# Fitting a nanobody to the helical face of a response regulator domain

The surface this nanobody covers is mostly helical, with an exposed phenylalanine among glutamates and small polar side chains. It belongs to a response regulatory domain-containing protein from Bacteroidota. All the structures and binding effects described here come from computer prediction, not from laboratory measurement.

Target sequence: MEETKNIINKIKIILVDDSEAFRICMKRFLEAEFNAEIIGEAANGIEFLKLKNIFYVDVVLMDLMMPEKGGYETTFEATSKYQNVKIIAVTNQYEIAYLNEILEAGFKACVFKNNFFNEIIPTINKVMNGEYYVPDTIKI

Starting nanobody: DVQLVESGGGLVQPGGSLRLSCAASESIASVKRLAWYRQGPGEQRELVAVISLSGRTYYADSVKGRFTISRDNAKNMVYLLMSNLRPEDTAVYYCNRQNYTPWGQGTQVTVSS

Predicted structure:
Amino acid sequence: MEETKNIINKIKIILVDDSEAFRICMKRFLEAEFNAEIIGEAANGIEFLKLKNIFYVDVVLMDLMMPEKGGYETTFEATSKYQNVKIIAVTNQYEIAYLNEILEAGFKACVFKNNFFNEIIPTINKVMNGEYYVPDTIKI
Amino acid sequence: DVQLVESGGGLVQPGGSLRLSCAASESIASVKRLAWYRQGPGEQRELVAVISLSGRTYYADSVKGRFTISRDNAKNMVYLLMSNLRPEDTAVYYCNRQNYTPWGQGTQVTVSS
Repeated sequence: MEETKNIINKIKIILVDDSEAFRICMKRFLEAEFNAEIIGEAANGIEFLKLKNIFYVDVVLMDLMMPEKGGYETTFEATSKYQNVKIIAVTNQYEIAYLNEILEAGFKACVFKNNFFNEIIPTINKVMNGEYYVPDTIKI
Repeated sequence: DVQLVESGGGLVQPGGSLRLSCAASESIASVKRLAWYRQGPGEQRELVAVISLSGRTYYADSVKGRFTISRDNAKNMVYLLMSNLRPEDTAVYYCNRQNYTPWGQGTQVTVSS
């Protein structure tokens, strides 16, 4: 099968979140429980857009509320520049997100931080298969 | 499918201004992303600017601060206001839905003294 020639091929992930502590937790979880390689990190949208390896990433995990440049604006710029980049919003449930805003910015999925460890792996798999995912609580 | 026809190109001196227009054959009110691209002599086509349905914009670094993309959904028009033009802006400019084919004929912009 195709998997045998890619037996050590990991899903390449960039983490974008202003909390260093949360990035450490995400990285440890993904590397331990999923076949993932964290190839980059950023604390805000400006840092993310300056990364030189965005073209090679499989999935970006993007916080919506960050200082300097937030996740919506950052994702819109990244998906304008890198047409095939897959970006998953990772956000606190206190933020009211509307489906149109998520779609306009170019996100492929949205995961709430309080469900991150239960939902992120199935969500990444859906996104890698070309599917979308948003929680049922996202308003139209 | 929405057909998009570019116009408004021409010859302009360095430092000059020009407004490109893009007329859509059908409503663009539901089109999520509209964009301008350009292709210079012997170059690959490159993205210039993107505008979303809600008015979010993206600009290539080479034109940021000098070009403004806008859309008028009621008139089915997309515009590119180009200011402080440089010889490097010389290209055929194309308007399209982002990541959509086919392309129109484009409109030529030539910046020359």

Residues are numbered sequentially along each chain, without an antibody numbering scheme. At the start, the binder's CDR1 loop sends Arg33 toward target Phe76, Thr79 and Ser80. CDR2 lies across target Phe76 and Glu104, while CDR3 reaches target Ser80 and Gln83. Each candidate is made from, and compared with, the parent sequence, meaning the best design so far.

## S52Y

Under S52Y, predicted affinity for the target goes down sharply. The binder's Ser52, in CDR2, rests against target Phe76 and Glu104. With tyrosine there, no reliable bound arrangement emerges, perhaps because the ring cannot fit where the serine sits. The starting design remains the parent sequence.

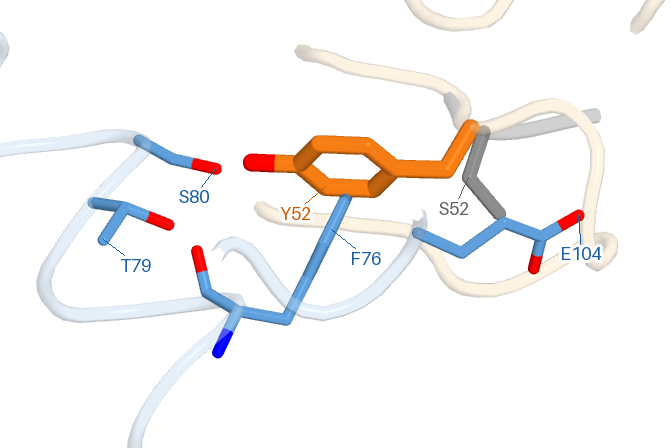
S52Y laid onto the earlier design's pose near target Phe76 and Glu104, with the old side chain in gray, the new one in orange and target residues in blue. Only one of the repeated predictions is pictured each time, with dashes for its possible hydrogen bonds; only those that persist from model to model count as bonds in the text.

## K32Y/L53S/S54L

K32Y/L53S/S54L yields a binder predicted to grip the target more firmly than the parent sequence does. In CDR1, Lys32 only grazes target Asn100, whereas Tyr32 lies against Asn100, Leu103 and Glu104. In CDR2, Leu54 trades serine's hydrogen bonds to target Glu104 for packing against Glu101 and Glu104, and position 53 stays marginal.

Elsewhere, binder Arg56 gains a salt bridge to target Glu104, while binder Val50 and Asn99 stop packing against target Ser80 and Gln83, respectively. Broader coverage of the helix may explain the gain, though no single substitution can be credited. All three are carried forward.

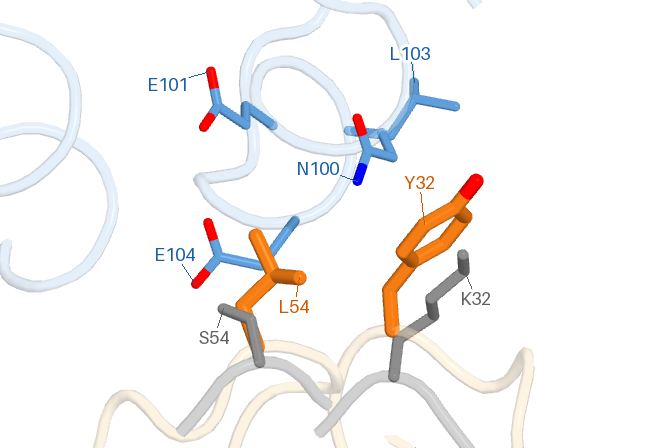
K32Y and S54L beside target Asn100, Glu101, Leu103 and Glu104.

## Y32L/R33Q/Y58F

Given Y32L/R33Q/Y58F, modelled binding drops steeply. The binder's Arg33 hydrogen-bonds to target Thr79 and Ser80 and to the backbone of Glu104 and Ala105. The shorter, neutral glutamine still touches Phe76 but bonds only to the Glu104 backbone. Binder Leu32 also loses target Asn100, and Phe58 loses target Lys81. The thinner hydrogen-bond network is a plausible cause, although the three effects cannot be separated. None is kept.

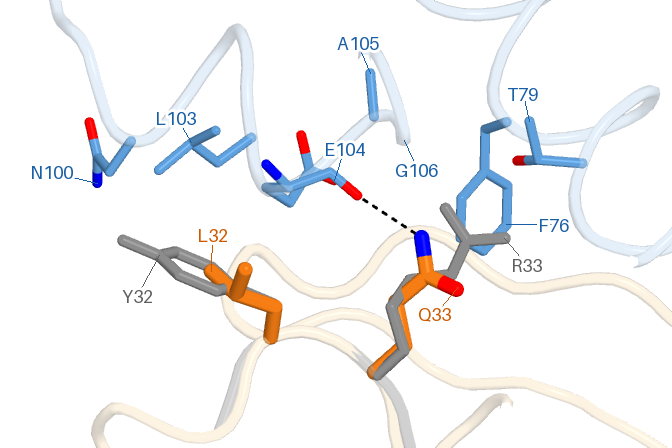
R33Q and Y32L with target Phe76, Thr79, Leu103, Glu104 and Ala105.

## S52G

The S52G variant is predicted to be a better binder than the parent sequence. Binder Ser52 sits against target Phe76 and Glu104 and, in this parent, hydrogen-bonds to the latter; glycine hardly reaches either. The gains appear at other binder residues: Arg33 bonds to the backbone of target Phe76, Ser53 forms a backbone hydrogen bond with target Glu104, and framework Leu47 meets target Ser80. Removing the side chain may let the loop settle closer. Gly52 joins the parent sequence.

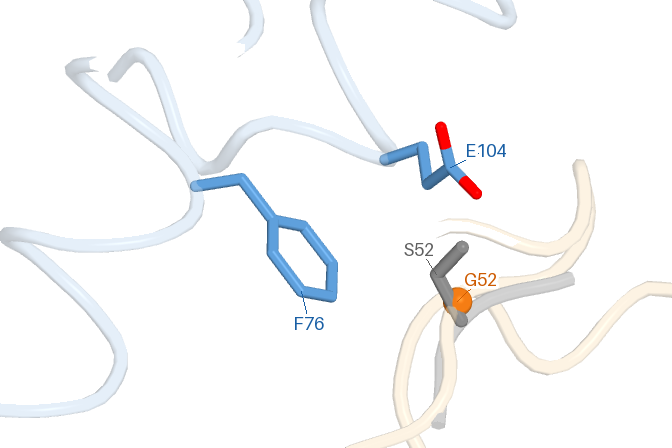
S52G next to target Phe76 and Glu104.

## Y32W/R33Q/Y58K

Under Y32W/R33Q/Y58K, computed affinity falls a long way. In the parent, Tyr32 covers target Leu103 and Glu104, Arg33 supplies its hydrogen bonds, and Tyr58 lies along target Phe76, Glu77, Ser80 and Lys81. With all three replaced, the binder cannot be placed with confidence, so there are no new contacts to interpret. The parent sequence stands.

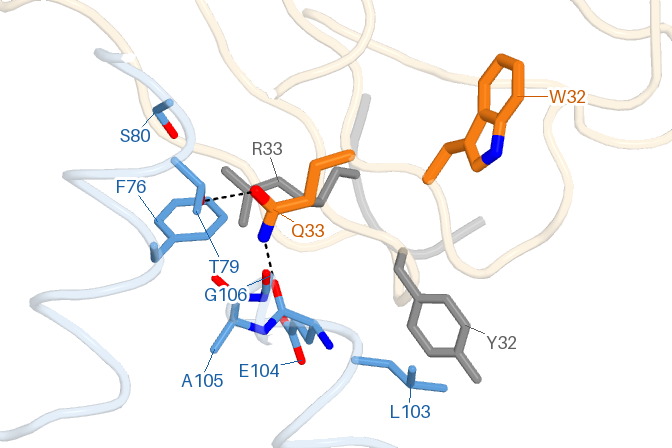
R33Q and Y32W near target Phe76, Thr79, Ser80, Leu103 and Glu104.

## Y32N

Y32N yields a binder expected to hold the target about as firmly as the parent sequence. Asparagine keeps tyrosine's contact with target Leu103 but gives up Glu104, and binder Arg56 loses a salt bridge to target Glu73. These losses cost little, which suggests that this CDR1 position does not require an aromatic ring. With no clear gain, Tyr32 stays.

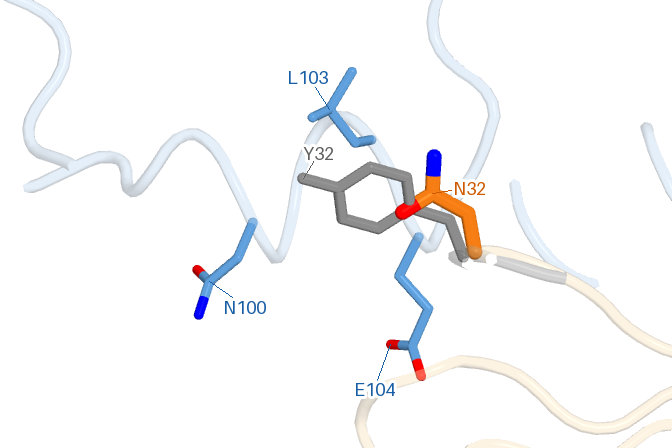
Y32N facing target Asn100, Leu103 and Glu104.

## Y32F/G52F/T57K

Predicted binding, given Y32F/G52F/T57K, drops heavily, and no dependable complex is found. The binder's Tyr32 loses only its hydroxyl, but Gly52 and Thr57, which both skim target Phe76, become much larger. A crowded ring at position 52 would echo S52Y, though this candidate does not isolate that effect. The substitutions are discarded.

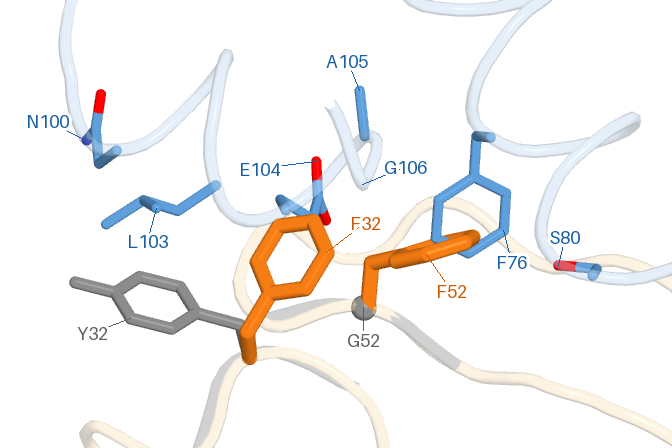
Y32F and G52F laid onto the earlier design's pose, with target Phe76, Asn100, Leu103 and Glu104.

## G52P

The G52P variant is modelled as a far worse binder than the parent sequence. Binder Gly52 lies just at the edge of contact with target Phe76 and Glu104, and the proline version has no trustworthy placement. Proline adds bulk and restricts the backbone where glycine is most permissive, and either property could distort CDR2. Glycine is retained.

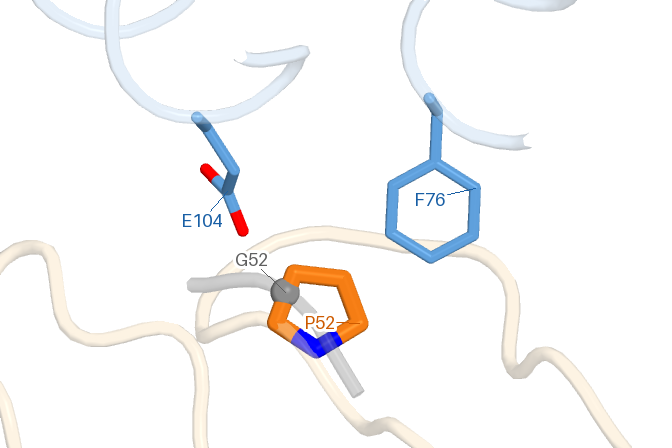
G52P alongside target Phe76 and Glu104.

## I51P

Under I51P, expected affinity goes down drastically. The binder's Ile51 makes only glancing contact with target Phe76, so direct contacts do not explain why the variant lacks a convincing bound structure. Proline removes a backbone hydrogen-bond donor and may disturb the strand leading into CDR2. The parent sequence keeps Ile51.

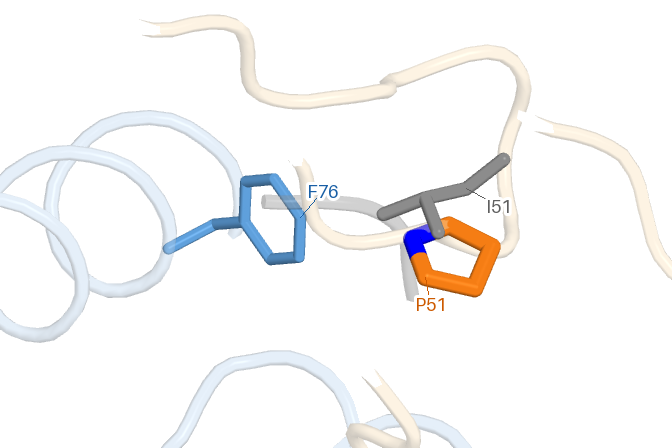
I51P with target Phe76.

## G52A

G52A yields a binder predicted to grip much less firmly than the parent sequence. Alanine actually makes fuller contact with target Phe76 and Glu104 than glycine does. However, binder Gly55 and Arg56 lose their backbone hydrogen bonds with Glu104, and Arg56 no longer packs against it.

The methyl group seems to push the loop out of position. Size is probably only part of the story, since the earlier serine appears less costly, perhaps because its hydroxyl can bond to Glu104. Gly52 stays.

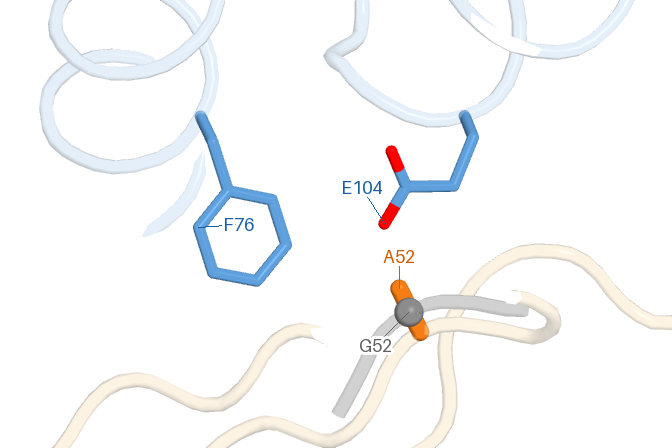
G52A beside target Phe76 and Glu104.

## S53N

Given S53N, computed binding stays about level. Serine and asparagine at this CDR2 position both make a backbone hydrogen bond with target Glu104. A main-chain interaction need not depend on the side chain, which probably explains the tolerance. The parent sequence is unchanged.

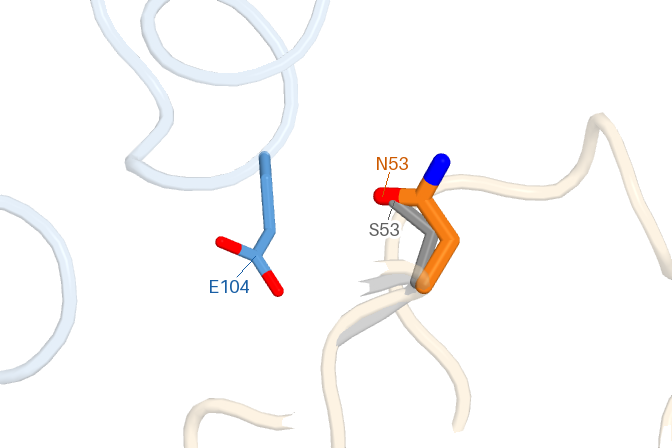
S53N next to target Glu104.

## T57R

The T57R variant is predicted to be about as good a binder as the parent sequence. Like threonine, arginine at this CDR2 position merely brushes target Phe76. It finds no salt bridge despite the glutamates on this face, so positive charge alone seems to offer little. Thr57 is kept.

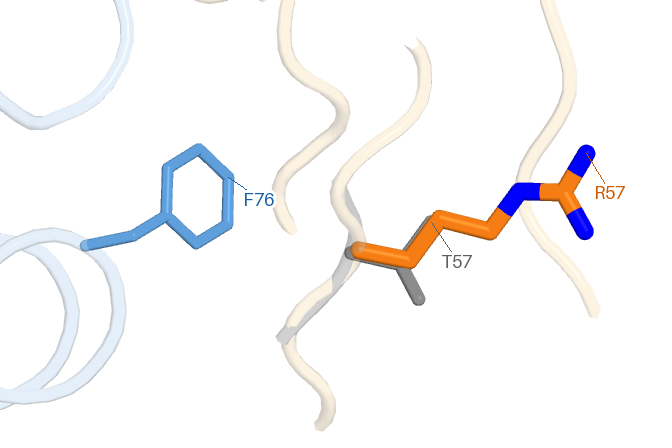
T57R near target Phe76.

## R33L/L54K/Y58A

Under R33L/L54K/Y58A, modelled affinity plunges, and the binder's position becomes uncertain. Leucine cannot make the side-chain hydrogen bonds of binder Arg33, and alanine lacks the ring that Tyr58 lays along the target helix. Lysine replaces a leucine that fits against target Asn100, Glu101 and Glu104. Any of these changes could contribute, and none is carried forward.

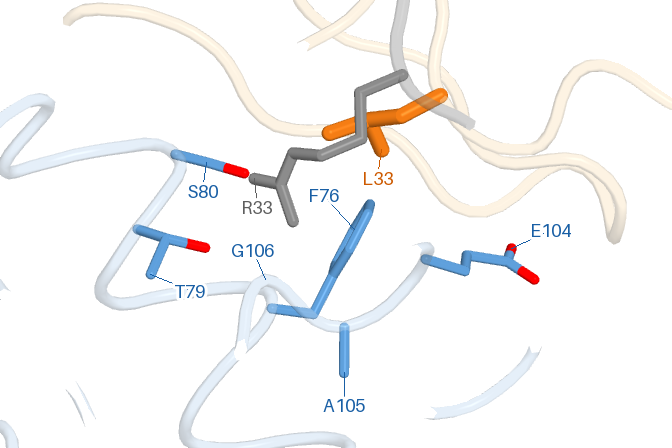
R33L among target Phe76, Thr79, Ser80, Glu104 and Ala105.

## Y58M

Y58M yields a binder expected to hold on less firmly than the parent sequence. Methionine preserves this CDR2 position's contacts with target Phe76, Glu77 and Ser80 but does not reach Lys81. A flexible chain probably covers this stretch of helix less well than a broad, rigid ring. Tyr58 remains.

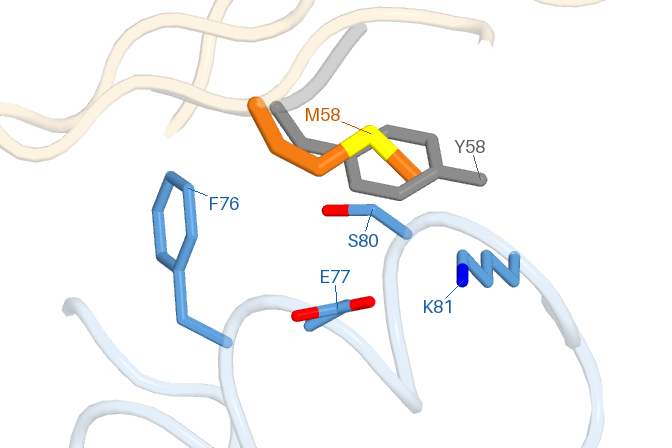
Y58M against target Phe76, Glu77, Ser80 and Lys81.

## R56H/T57V/Y58K

Predicted binding, given R56H/T57V/Y58K, drops severely, leaving no credible docked structure. The parent's Arg56 lies against target Phe76 and forms salt bridges with Glu73 and Glu104, a role that the shorter, mostly neutral histidine is unlikely to fill. The binder also loses its Tyr58 ring and changes the peripheral Thr57, so the cause may be shared. The candidate is set aside.

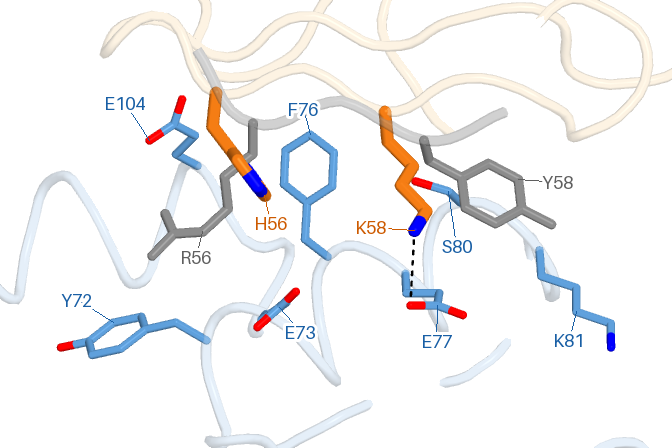
R56H and Y58K with target Glu73, Phe76, Glu77, Lys81 and Glu104.

## R33K/V50N/L54F

The R33K/V50N/L54F variant is computed to be a much worse binder than the parent sequence. Binder Lys33 keeps the positive charge, the contact with target Phe76 and the bond to Thr79, but loses the bonds to Ser80 and the target backbone. Binder Asn50 stays against Phe76 and adds a hydrogen bond to Ser80, while Phe54 reproduces leucine's contacts.

Nearby, binder Arg56 loses its salt bridge to target Glu73 and its backbone bond with Glu104. Lysine's amine may be a poor stand-in for arginine's branched guanidinium group, though the other substitutions could matter too. None is adopted.

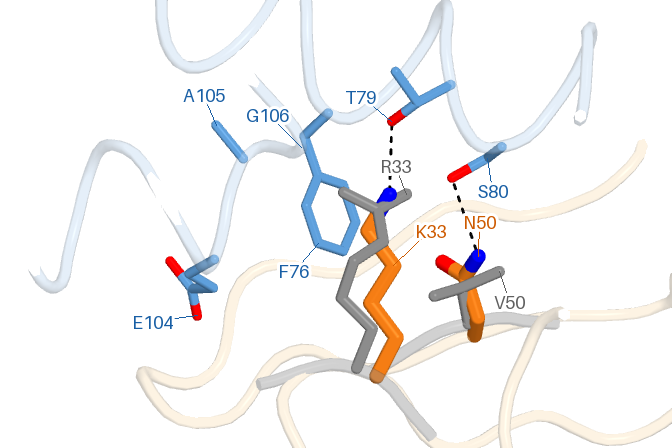
R33K and V50N near target Phe76, Thr79, Ser80 and Glu104.

## Y32F/R56D/N99R

Under Y32F/R56D/N99R, predicted affinity goes down greatly, with no well-defined complex. Aspartate puts a negative charge where binder Arg56 pairs with target Glu73 and Glu104, making repulsion a reasonable guess. Its effect cannot be separated from those of Phe32 in CDR1 or Arg99 in CDR3, where asparagine scarcely meets target Gln83. The parent sequence is retained.

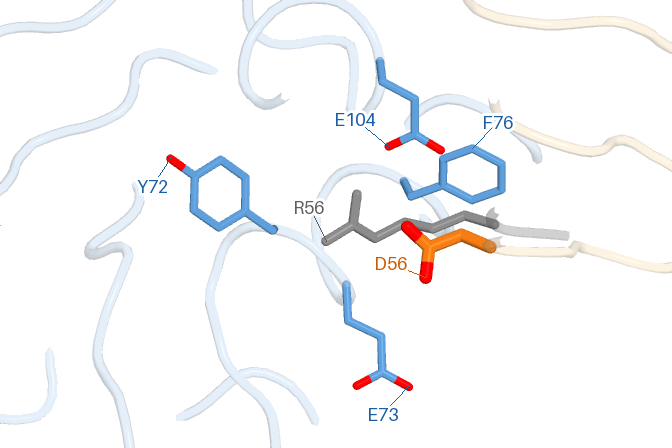
R56D facing target Tyr72, Glu73, Phe76 and Glu104.

## The final design: K32Y/S52G/L53S/S54L

The best design overall combines K32Y/L53S/S54L with S52G. It is predicted to bind far better than the starting nanobody, and its interface is modelled with confidence.

Final sequence: DVQLVESGGGLVQPGGSLRLSCAASESIASVYRLAWYRQGPGEQRELVAVIGSLGRTYYADSVKGRFTISRDNAKNMVYLLMSNLRPEDTAVYYCNRQNYTPWGQGTQVTVSS

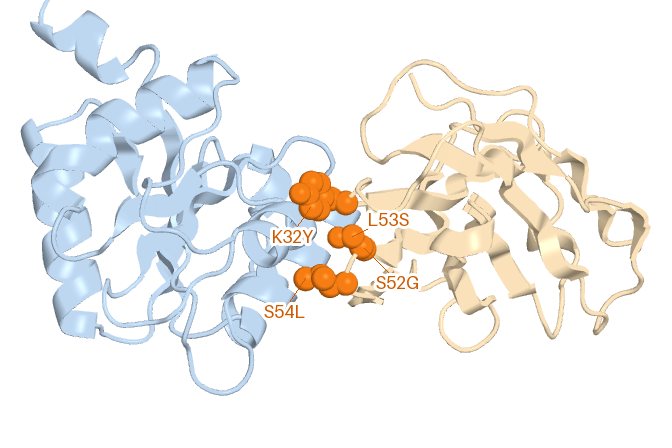
The whole final complex, with the target in pale blue, the binder in pale orange and the side chains that differ from the start as orange spheres.

## What this target wants from a binder

The predictions favor a binder that surrounds target Phe76 and offers hydrogen bonds to target Glu104. Arginine appears well suited to binder position 33, where it bonds to target Thr79, Ser80 and nearby backbone, and to position 56, where it bridges target Glu73 and Glu104. Every candidate replacing either arginine fares far worse, although each carries other substitutions too.

In the binder's CDR2, the models prefer glycine at 52, which seems to let residues 53 to 56 form backbone hydrogen bonds with target Glu104. They also prefer tyrosine to methionine at 58. Binder Tyr32, Leu47, Val50 and Leu54 supply the surrounding packing, and there is room for asparagine at 32 or 53 and for arginine at 57.

The predictions argue against alanine, proline or an aromatic ring at binder position 52, proline at 51 and, more tentatively, a negative charge at 56. On this surface, they favor preserving the loop's hydrogen bonds over adding a side-chain contact that disturbs them.